# A minibinder against a maleylpyruvate isomerase metal-binding domain protein

The surface covered by the binder was a largely helical face of a mycothiol-dependent maleylpyruvate isomerase metal-binding domain-containing protein from unclassified Candidatus Rokubacteria. It combined nonpolar patches with several arginines and took in a connecting loop.

The target sequence, possibly a single domain of the protein: MAWYGPPMSAMSFLSARLMETWLHGHDVTDALGLERRDTDRVRHILVLGVRTRAFAYALRGLPAPAAPVRVELVLPSGARWEDGEAGAENRIAGAAVDFCRVVTHRRHVDDTALLVEGPAAREWMLVAQAYAGPPAPGRKPGQFPRANPR

The starting 80-residue minibinder: WYRRLIKDLKEMLKELADEFDEIMSKHGGKAKDVNQEEIRRWKQYLQQTVELFSRFDDGDGEDDVDFDLLDFDDDDDLLI

Modelled complex:
């Protein structure tokens, strides 16, 4: 069977399986109008999301992204999770779970409270796909409007 | 190092399973409010993931991992 993403270790495979389990749970909580009971262990999804940036571009036949993007997220406990060069012009900040939702296609970035600065960060949040498979359009903007918009 | 990582991933799996059980206990009677295929799919992924972790613990892992489980045909088609 053809391998669509970057080469994966067994640990990445297990993490990806957990991510897929997590996102299917999100479909159920969306249908019931319930909130998820996320813990800081969603950080494993964050790692996959960041590590699959170039993969998402390749899936769509786009040139590999070159601009650095700083990621500054807050885990469910309130702990910070950060990636990329501090001071980068392109920046994504906000709740870690919102980043998980974007990279698993459970929310369009505009339906989250993520702060997205710079054109490379914006492009990434529109093309991101942390799971293997053909390029998917994801959720549309406004499909899951926030109850308390920024 | 990877033993710590596997242990942490197992804790995440337990958290996901506990969340499933709690939702089914409190809200499982709302069949009309929830697509039954979505519940079935979530349960199937949980069960398959538990089995995968059990098999993975017994070995080196990398050479024994079934990459077909990562194939988009397996994930994006019908696990209904």
């Amino acid at each position: 069977m053809a391998w669509y993403g970057p080469p994966m270790s067994a640990m990445s495979f297990l993490s990806a399986r957990l991510m897929e389990t997590w996102l299917h749970g999100h479909d159920v909580t969306d249908a019931l109008g319930l909130e998820r009971r996320d813990t800081d262990r969603v950080r494993h999804i964050l790692v996959l999301g960041v590590r699959t940036r170039a993969f998402a571009y390749a899936l769509r036949g786009l040139p590999a992204p070159a601009a650095p993007v700083r990621v500054e997220l807050v885990l469910p406990s309130g702990a910070r999770w950060e990636d990329g060069e501090a001071g980068a012009e392109n920046r994504i900040a906000g709740a870690a779970v919102d980043f998980c939702r974007v990279v698993t296609h459970r929310r369009h970035v505009d339906d989250t409270a993520l702060l997205v600065e710079g054109p490379a960060a914006r492009e990434w949040m529109l093309v991101a796909q942390a799971y293997a498979g053909p390029p998917a359009p994801g959720r549309k903007p406004g499909q899951f409007p926030r109850a308390n918009p920024r | 190092w990877y033993r710590r990582l596997i242990k942490d991933l197992k804790e995440m799996l337990k958290e996901l399973a506990d969340e499933f059980d709690e939702i089914m206990s409190k809200h499982g009677g709302k069949a009309k409010d929830v697509n039954q295929e979505e519940i079935r799919r979530w349960k199937q992924y949980l069960q398959q993931t538990v089995e995968l972790f059990s098999r993975f613990d017994d070995g080196d892992g990398e050479d024994d991992v079934d990459f077909d489980l990562l194939d988009f045909d397996d994930d994006d088609d019908l696990l209904i």

Every structure and outcome described here was computed, and none was measured. The binder met the target mainly through two helices, which were followed by a long loop. At each step, a script made changes to the best binder so far, called the template.

## Step 1: Ile23 to Glu and Glu38 to Gln

With these changes in place, the target was predicted to be engaged far more weakly than by the template. No reliable bound arrangement emerged. Ile23, in the binder's first helix, had rested against the target's Leu34, while Glu38, in the second, had only grazed the target. A charge beside a leucine was a plausible but unproven cause.

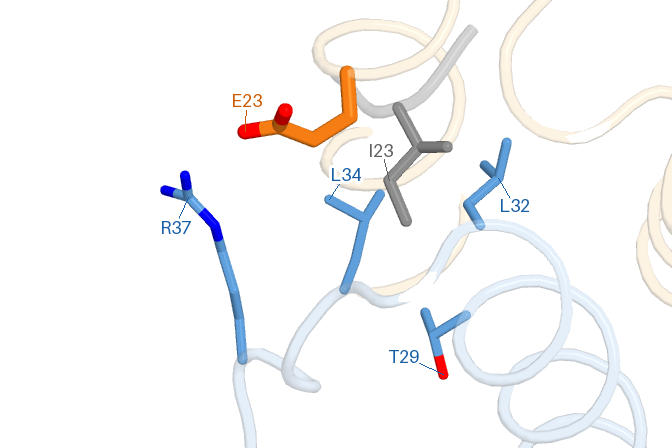
Ile23 to Glu near target Leu32, Leu34 and Arg37, with the variant laid onto the earlier pose (old side chain gray, new orange, target residues blue). Only one of the repeated predictions is pictured each time, with dashes for its possible hydrogen bonds; some don't hold up in repeat predictions, and the text doesn't count them.

## Step 2: Leu9 to Phe, Met12 to Asp and Phe72 to Val

Next to the template, this variant was predicted to bind far worse, and it could not be placed with confidence. In the first helix, Leu9 and Met12 had both lain against the target's Leu18 and His44, whereas Phe72 had no lasting contact. Added bulk or added charge could have disturbed that close fit.

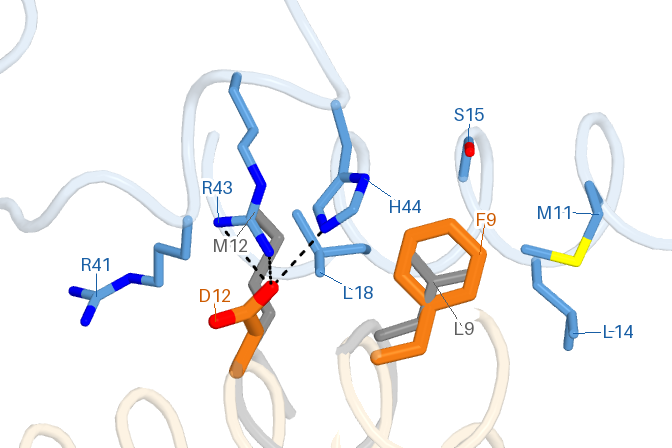
Leu9 to Phe and Met12 to Asp near target Leu18, Arg41 and His44.

## Step 3: Leu9 to Phe, His27 to Asn and Trp42 to Tyr

The variant showed greatly reduced predicted binding, again with no dependable pose. The binder's His27 had touched the target's Leu34, and its Trp42 had covered target His24, Gly25 and Val28. Phe9 was shared with the previous step, suggesting that a ring fitted poorly there, though it was never tested alone.

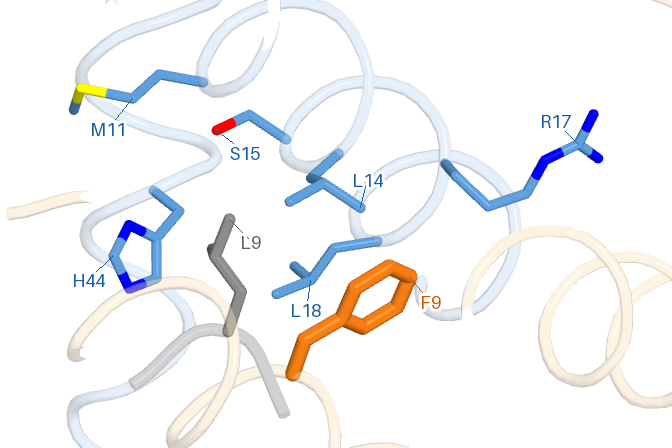
Leu9 to Phe near target Leu14, Leu18 and His44.

## Step 4: Leu52 to Phe and Asp76 to Ala

Under these changes, modelled binding was far worse, and the binder's placement was uncertain. Leu52, in the second helix, had nestled among the target's Phe13, Leu14 and Arg17. Since Asp76 had no regular partner on the target, crowding by the rigid ring seemed the likelier cause.

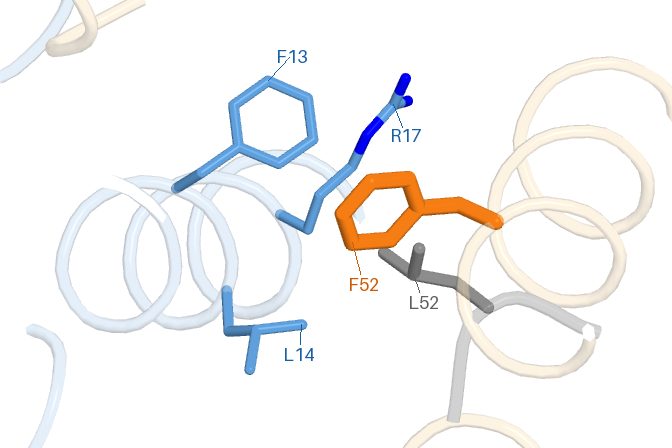
Leu52 to Phe near target Phe13, Leu14 and Arg17.

## Step 5: Leu16 to Trp

With Trp16 in place, predicted engagement fell far below the template's. The first-helix leucine had contacted target Thr21 and Trp22, and tryptophan reached Leu18 as well. However, the binder shifted: its Met12 left target Leu18 and Ile45, and its Asp8 lost a backbone hydrogen bond with target Arg41. The large ring apparently displaced the helix.

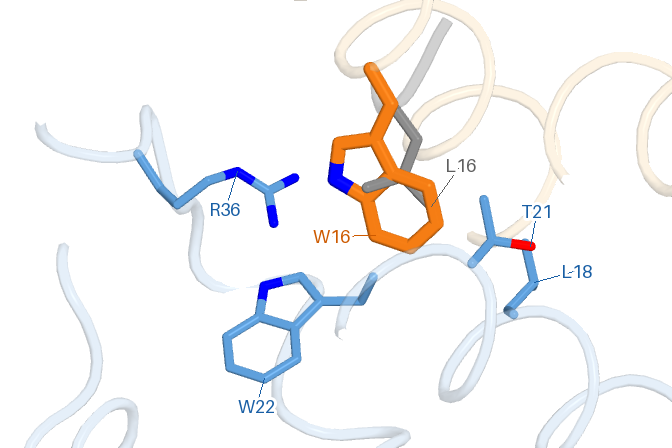
Leu16 to Trp near target Leu18, Thr21 and Trp22.

## Step 6: Tyr45 to Glu and Asp73 to Glu

This variant was predicted to bind about as well as the template and was not retained. Tyr45, in the second helix, had spanned target Arg17, Glu20, Thr21 and His24. In a shifted pose, glutamate kept the His24 contact and formed a salt bridge with Arg17, perhaps offsetting the lost ring. Binder position 73 stayed off the interface.

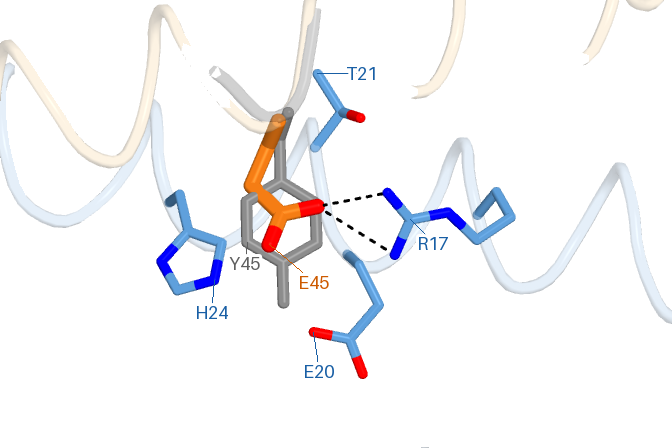
Tyr45 to Glu near target Arg17, Glu20, Thr21 and His24.

## Step 7: Leu70 to Met

The Met70 variant showed essentially unchanged predicted binding and was set aside. This loop residue still touched target Phe13 and now reached Ala10, while the binder's Tyr45 and Leu52 lost contact with target Arg17. The gains and losses may have cancelled.

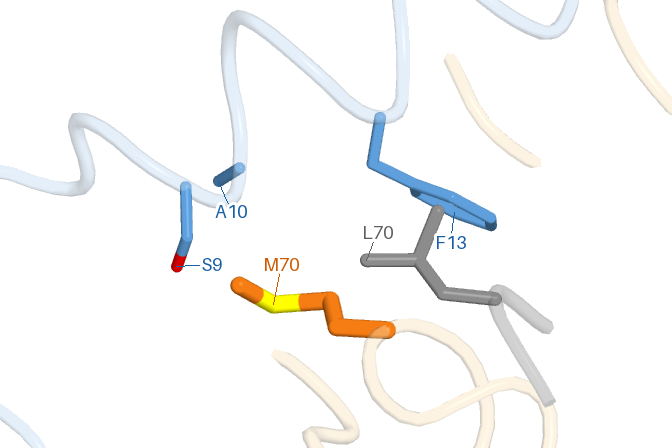
Leu70 to Met near target Ala10 and Phe13, with the old binder laid onto the new pose.

## Step 8: Leu69 to Phe

Under this change, computed binding was about the same, and the template stood. The pose moved, but neither side chain at this loop position made lasting contact with the target.

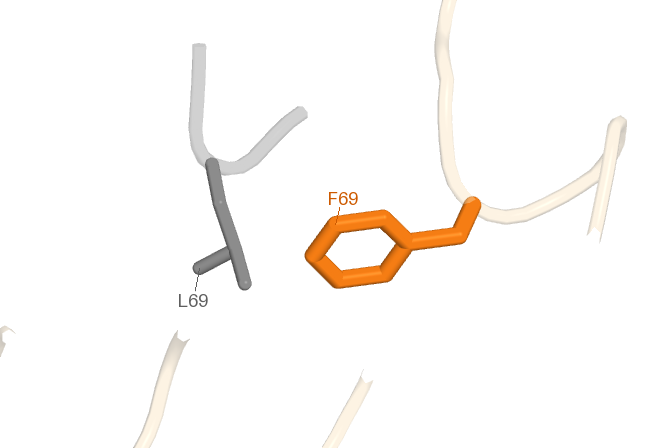
Leu69 to Phe, with the old binder laid onto the new pose and no target residue close enough to draw.

## Step 9: Leu70 to Tyr and Asp73 to Phe

With both rings in place, the target was predicted to be engaged about as well as by the template, which was kept. The pose shifted, neither ring settled on the target, and the contact between binder position 70 and target Phe13 disappeared. That contact appeared dispensable.

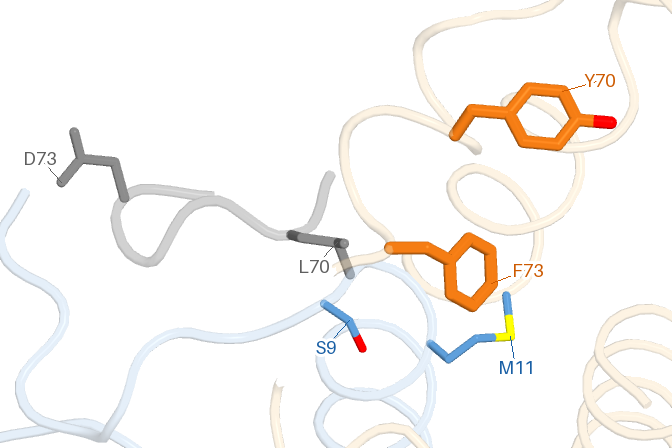
Leu70 to Tyr and Asp73 to Phe, with target Ser9 and Met11 drawn and the old binder laid onto the new pose.

## Step 10: Glu19 to Arg

Next to the template, the Arg19 variant was predicted to bind worse. The first-helix glutamate had formed a salt bridge with target Arg36 and a hydrogen bond to the backbone of Arg37. Arginine bonded to the backbone of target Glu35 instead and brought its positive charge close to Arg37. Trading attraction for repulsion probably explained the decline.

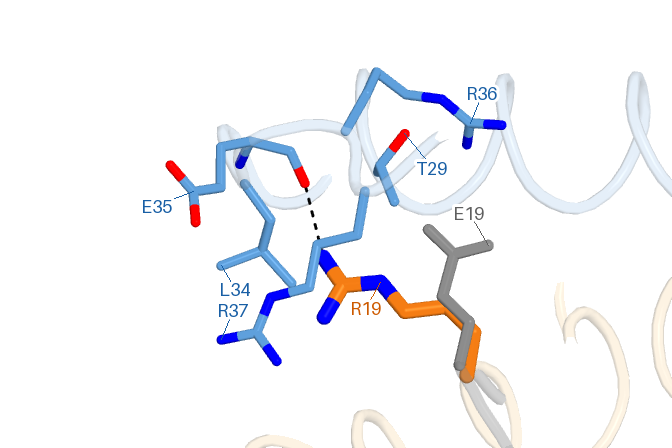
Glu19 to Arg near target Glu35, Arg36 and Arg37.

## Step 11: Glu11 to Met, Glu15 to Ile and Gln48 to Tyr

The variant showed sharply reduced predicted binding. Glu15, in the first helix, had made a hydrogen bond to target Thr39 and a salt bridge with Arg41, but in the shifted pose isoleucine merely brushed them. The binder's Met11 still touched target Arg41, and its Tyr48 lay against target Arg17 without glutamine's hydrogen bond. The lost polar interactions probably mattered, though their shares were unresolved.

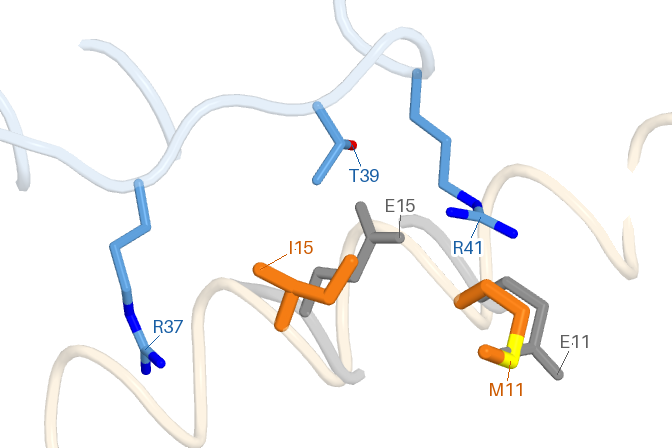
Glu15 to Ile and Glu11 to Met near target Arg37, Thr39 and Arg41.

## Step 12: Trp42 to His

Under this change, modelled binding was largely unaffected, and histidine was not adopted. Although the pose shifted, the smaller ring still covered target His24, Gly25 and Val28, and its hydrogen bond went to the backbone of Gly25 instead of Thr21. This second-helix site apparently did not need tryptophan's full size.

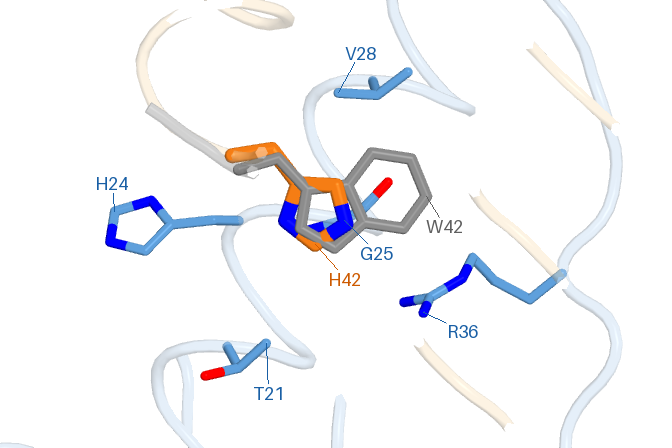
Trp42 to His near target Thr21, His24, Gly25 and Val28.

## Step 13: Tyr45 to Ser

With Ser45 in place, the target was predicted to be engaged better, and the variant became the template. Serine gave up tyrosine's contacts with target Arg17 and Glu20 but hydrogen-bonded to Thr21, including through backbone. The binder's Thr49 also reached target Leu18. A small hydroxyl side chain may have allowed a snugger fit than tyrosine or the longer glutamate had.

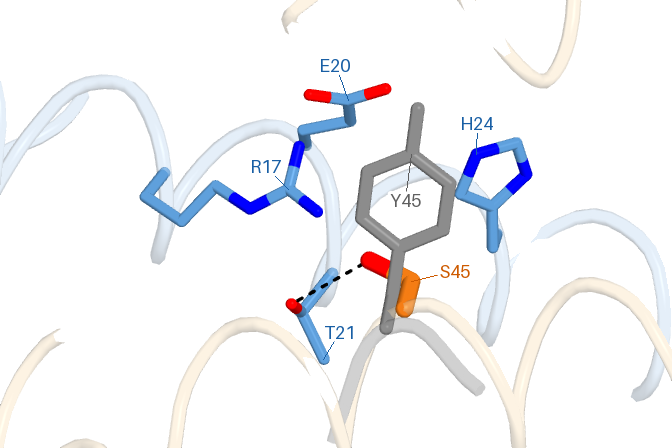
Tyr45 to Ser near target Arg17, Glu20, Thr21 and His24.

## Step 14: Glu38 to Leu and Phe56 to Val

Next to the template, this variant was predicted to bind better, and both changes were carried forward. Leucine kept glutamate's contact with target Asp27 without placing one negative charge beside another. In the binder's loop, Val56 retained contact with target Leu14 but not Ala10. Relief of repulsion was a plausible explanation, although neither change was isolated.

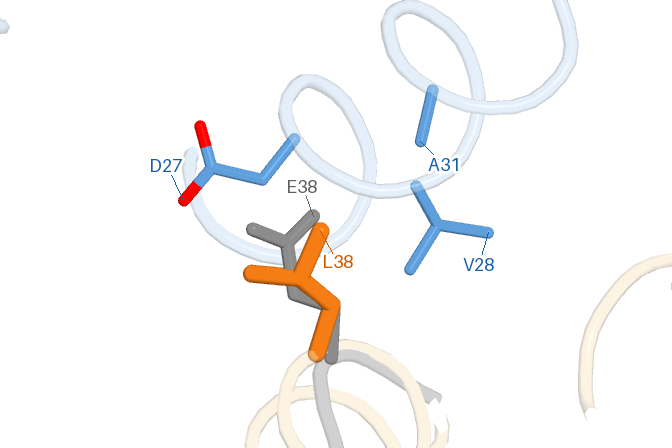
Glu38 to Leu near target Asp27, Val28 and Ala31.

## Step 15: Leu16 to Trp

On the updated template, the Trp16 variant showed greatly reduced predicted binding. Tryptophan again added a contact with target Leu18, while the binder's Met12 left target Ile45 and its Asp8 lost the backbone hydrogen bond with target Arg41. The repetition supported a size limit at this position.

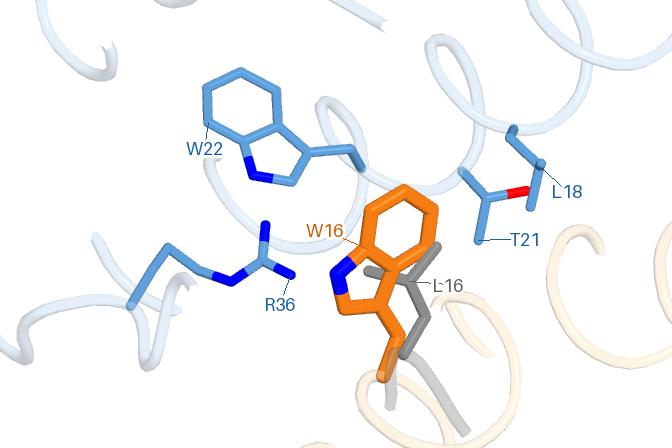
Leu16 to Trp near target Leu18, Thr21 and Trp22.

## Step 16: Tyr2 to Glu, Leu5 to Gln and Thr49 to Asp

Under these changes, predicted binding was better, and all were taken into the template. Asp49, in the second helix, kept threonine's hydrogen bond to target Thr21, touched Leu18 and added a salt bridge with Arg17. As the pose shifted, the binder's Ser45 also bonded to that arginine. Binder Glu2 and Gln5 touched target Met11, as their predecessors had. The new charge pair was the most evident gain, but its contribution was not tested separately.

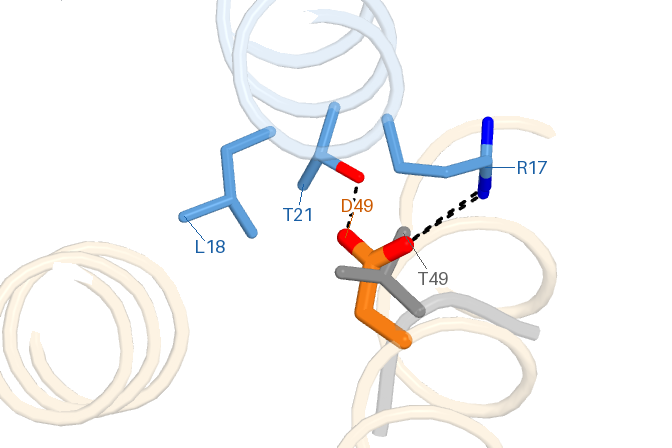
Thr49 to Asp near target Arg17, Leu18 and Thr21.

## Step 17: Met12 to Asp, Asn35 to Asp and Trp42 to Tyr

With these changes in place, predicted engagement roughly matched the template's, and none was kept. In a shifted pose, Asp12 lost methionine's contacts with target Leu18 and Ile45 but formed a salt bridge with Arg43 and a hydrogen bond to His44. The binder's Tyr42 covered much the same patch as tryptophan, and its Asp35 stayed clear of the target. Tolerance of Asp12 and Tyr42 here strengthened the suspicion of Phe9 in steps 2 and 3, although the template had since changed.

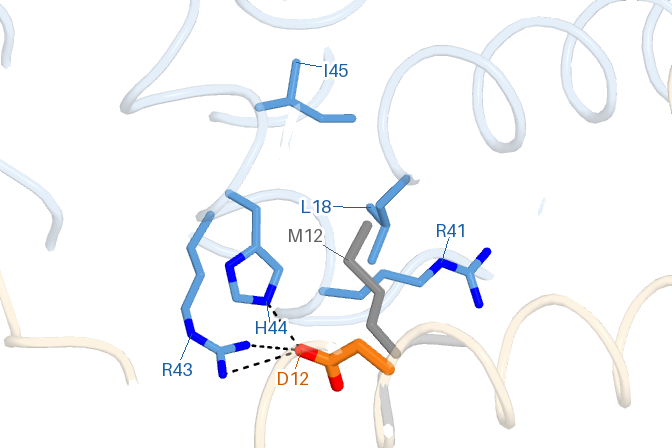
Met12 to Asp near target Leu18, Arg41, Arg43, His44 and Ile45.

## Step 18: Asp8 to Glu, Leu13 to Ile and Glu15 to Leu

Next to the template, this variant was predicted to bind worse. The pose shifted, and Glu8 kept aspartate's bonds to target Arg43 and His44 but not its salt bridge with Arg41. The binder's Leu15 lost glutamate's bonds to target Arg41 and Thr39, while its Ile13 still touched target Leu18. Leaving that arginine without its acidic partners was the likely cost.

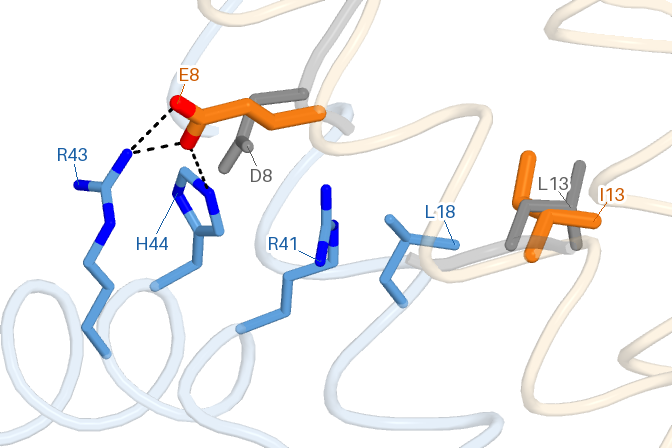
Asp8 to Glu and Leu13 to Ile near target Leu18, Arg41, Arg43 and His44.

## The resulting design

The best design was the template from step 16: WERRQIKDLKEMLKELADEFDEIMSKHGGKAKDVNQELIRRWKQSLQQDVELFSRVDDGDGEDDVDFDLLDFDDDDDLLI

It carried Tyr2 to Glu, Leu5 to Gln, Glu38 to Leu, Tyr45 to Ser, Thr49 to Asp and Phe56 to Val. It was predicted to bind far better than the starting design, with a confidently modelled interface.

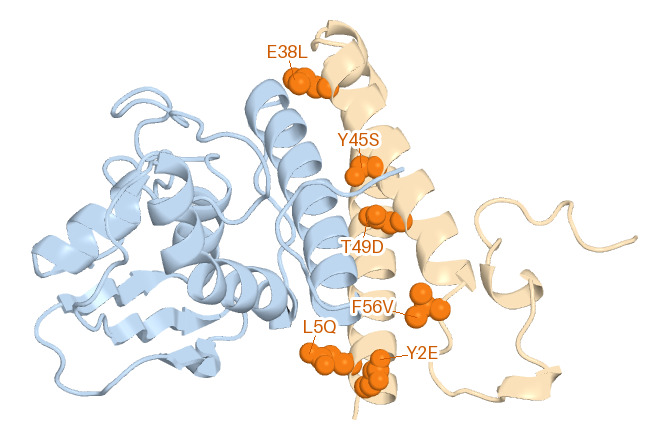
The whole final complex, with the target pale blue, the binder pale orange and the side chains that differ from the start as orange spheres.

## What the target wants from a binder

The predictions favored a closely fitted nonpolar center bordered by acids. Binder Leu9, Leu13, Leu16, Leu52 and Phe53 covered the patch around target Leu14 and Leu18. Tryptophan at binder position 16 was strongly disfavored, and phenylalanine at 9 or 52 appeared only in variants predicted to be much weaker. A nonpolar residue at 23 seemed to suit target Leu34.

The target's arginines were best met by carboxylates: binder Asp8 and Glu15 at Arg41, Glu19 at Arg36, Glu22 at Arg37 and Asp49 at Arg17. The predictions argued against a positive charge at binder position 19 and, less directly, against nonpolar residues at 15.

On the binder's second helix, they favored a small hydrogen-bonding serine at 45 beside target Thr21, and possibly leucine over an acid at 38 beside target Asp27. Binder position 42 accepted different rings, position 12 tolerated aspartate in one setting, and changes at loop positions 69, 70 and 73 brought no predicted gain.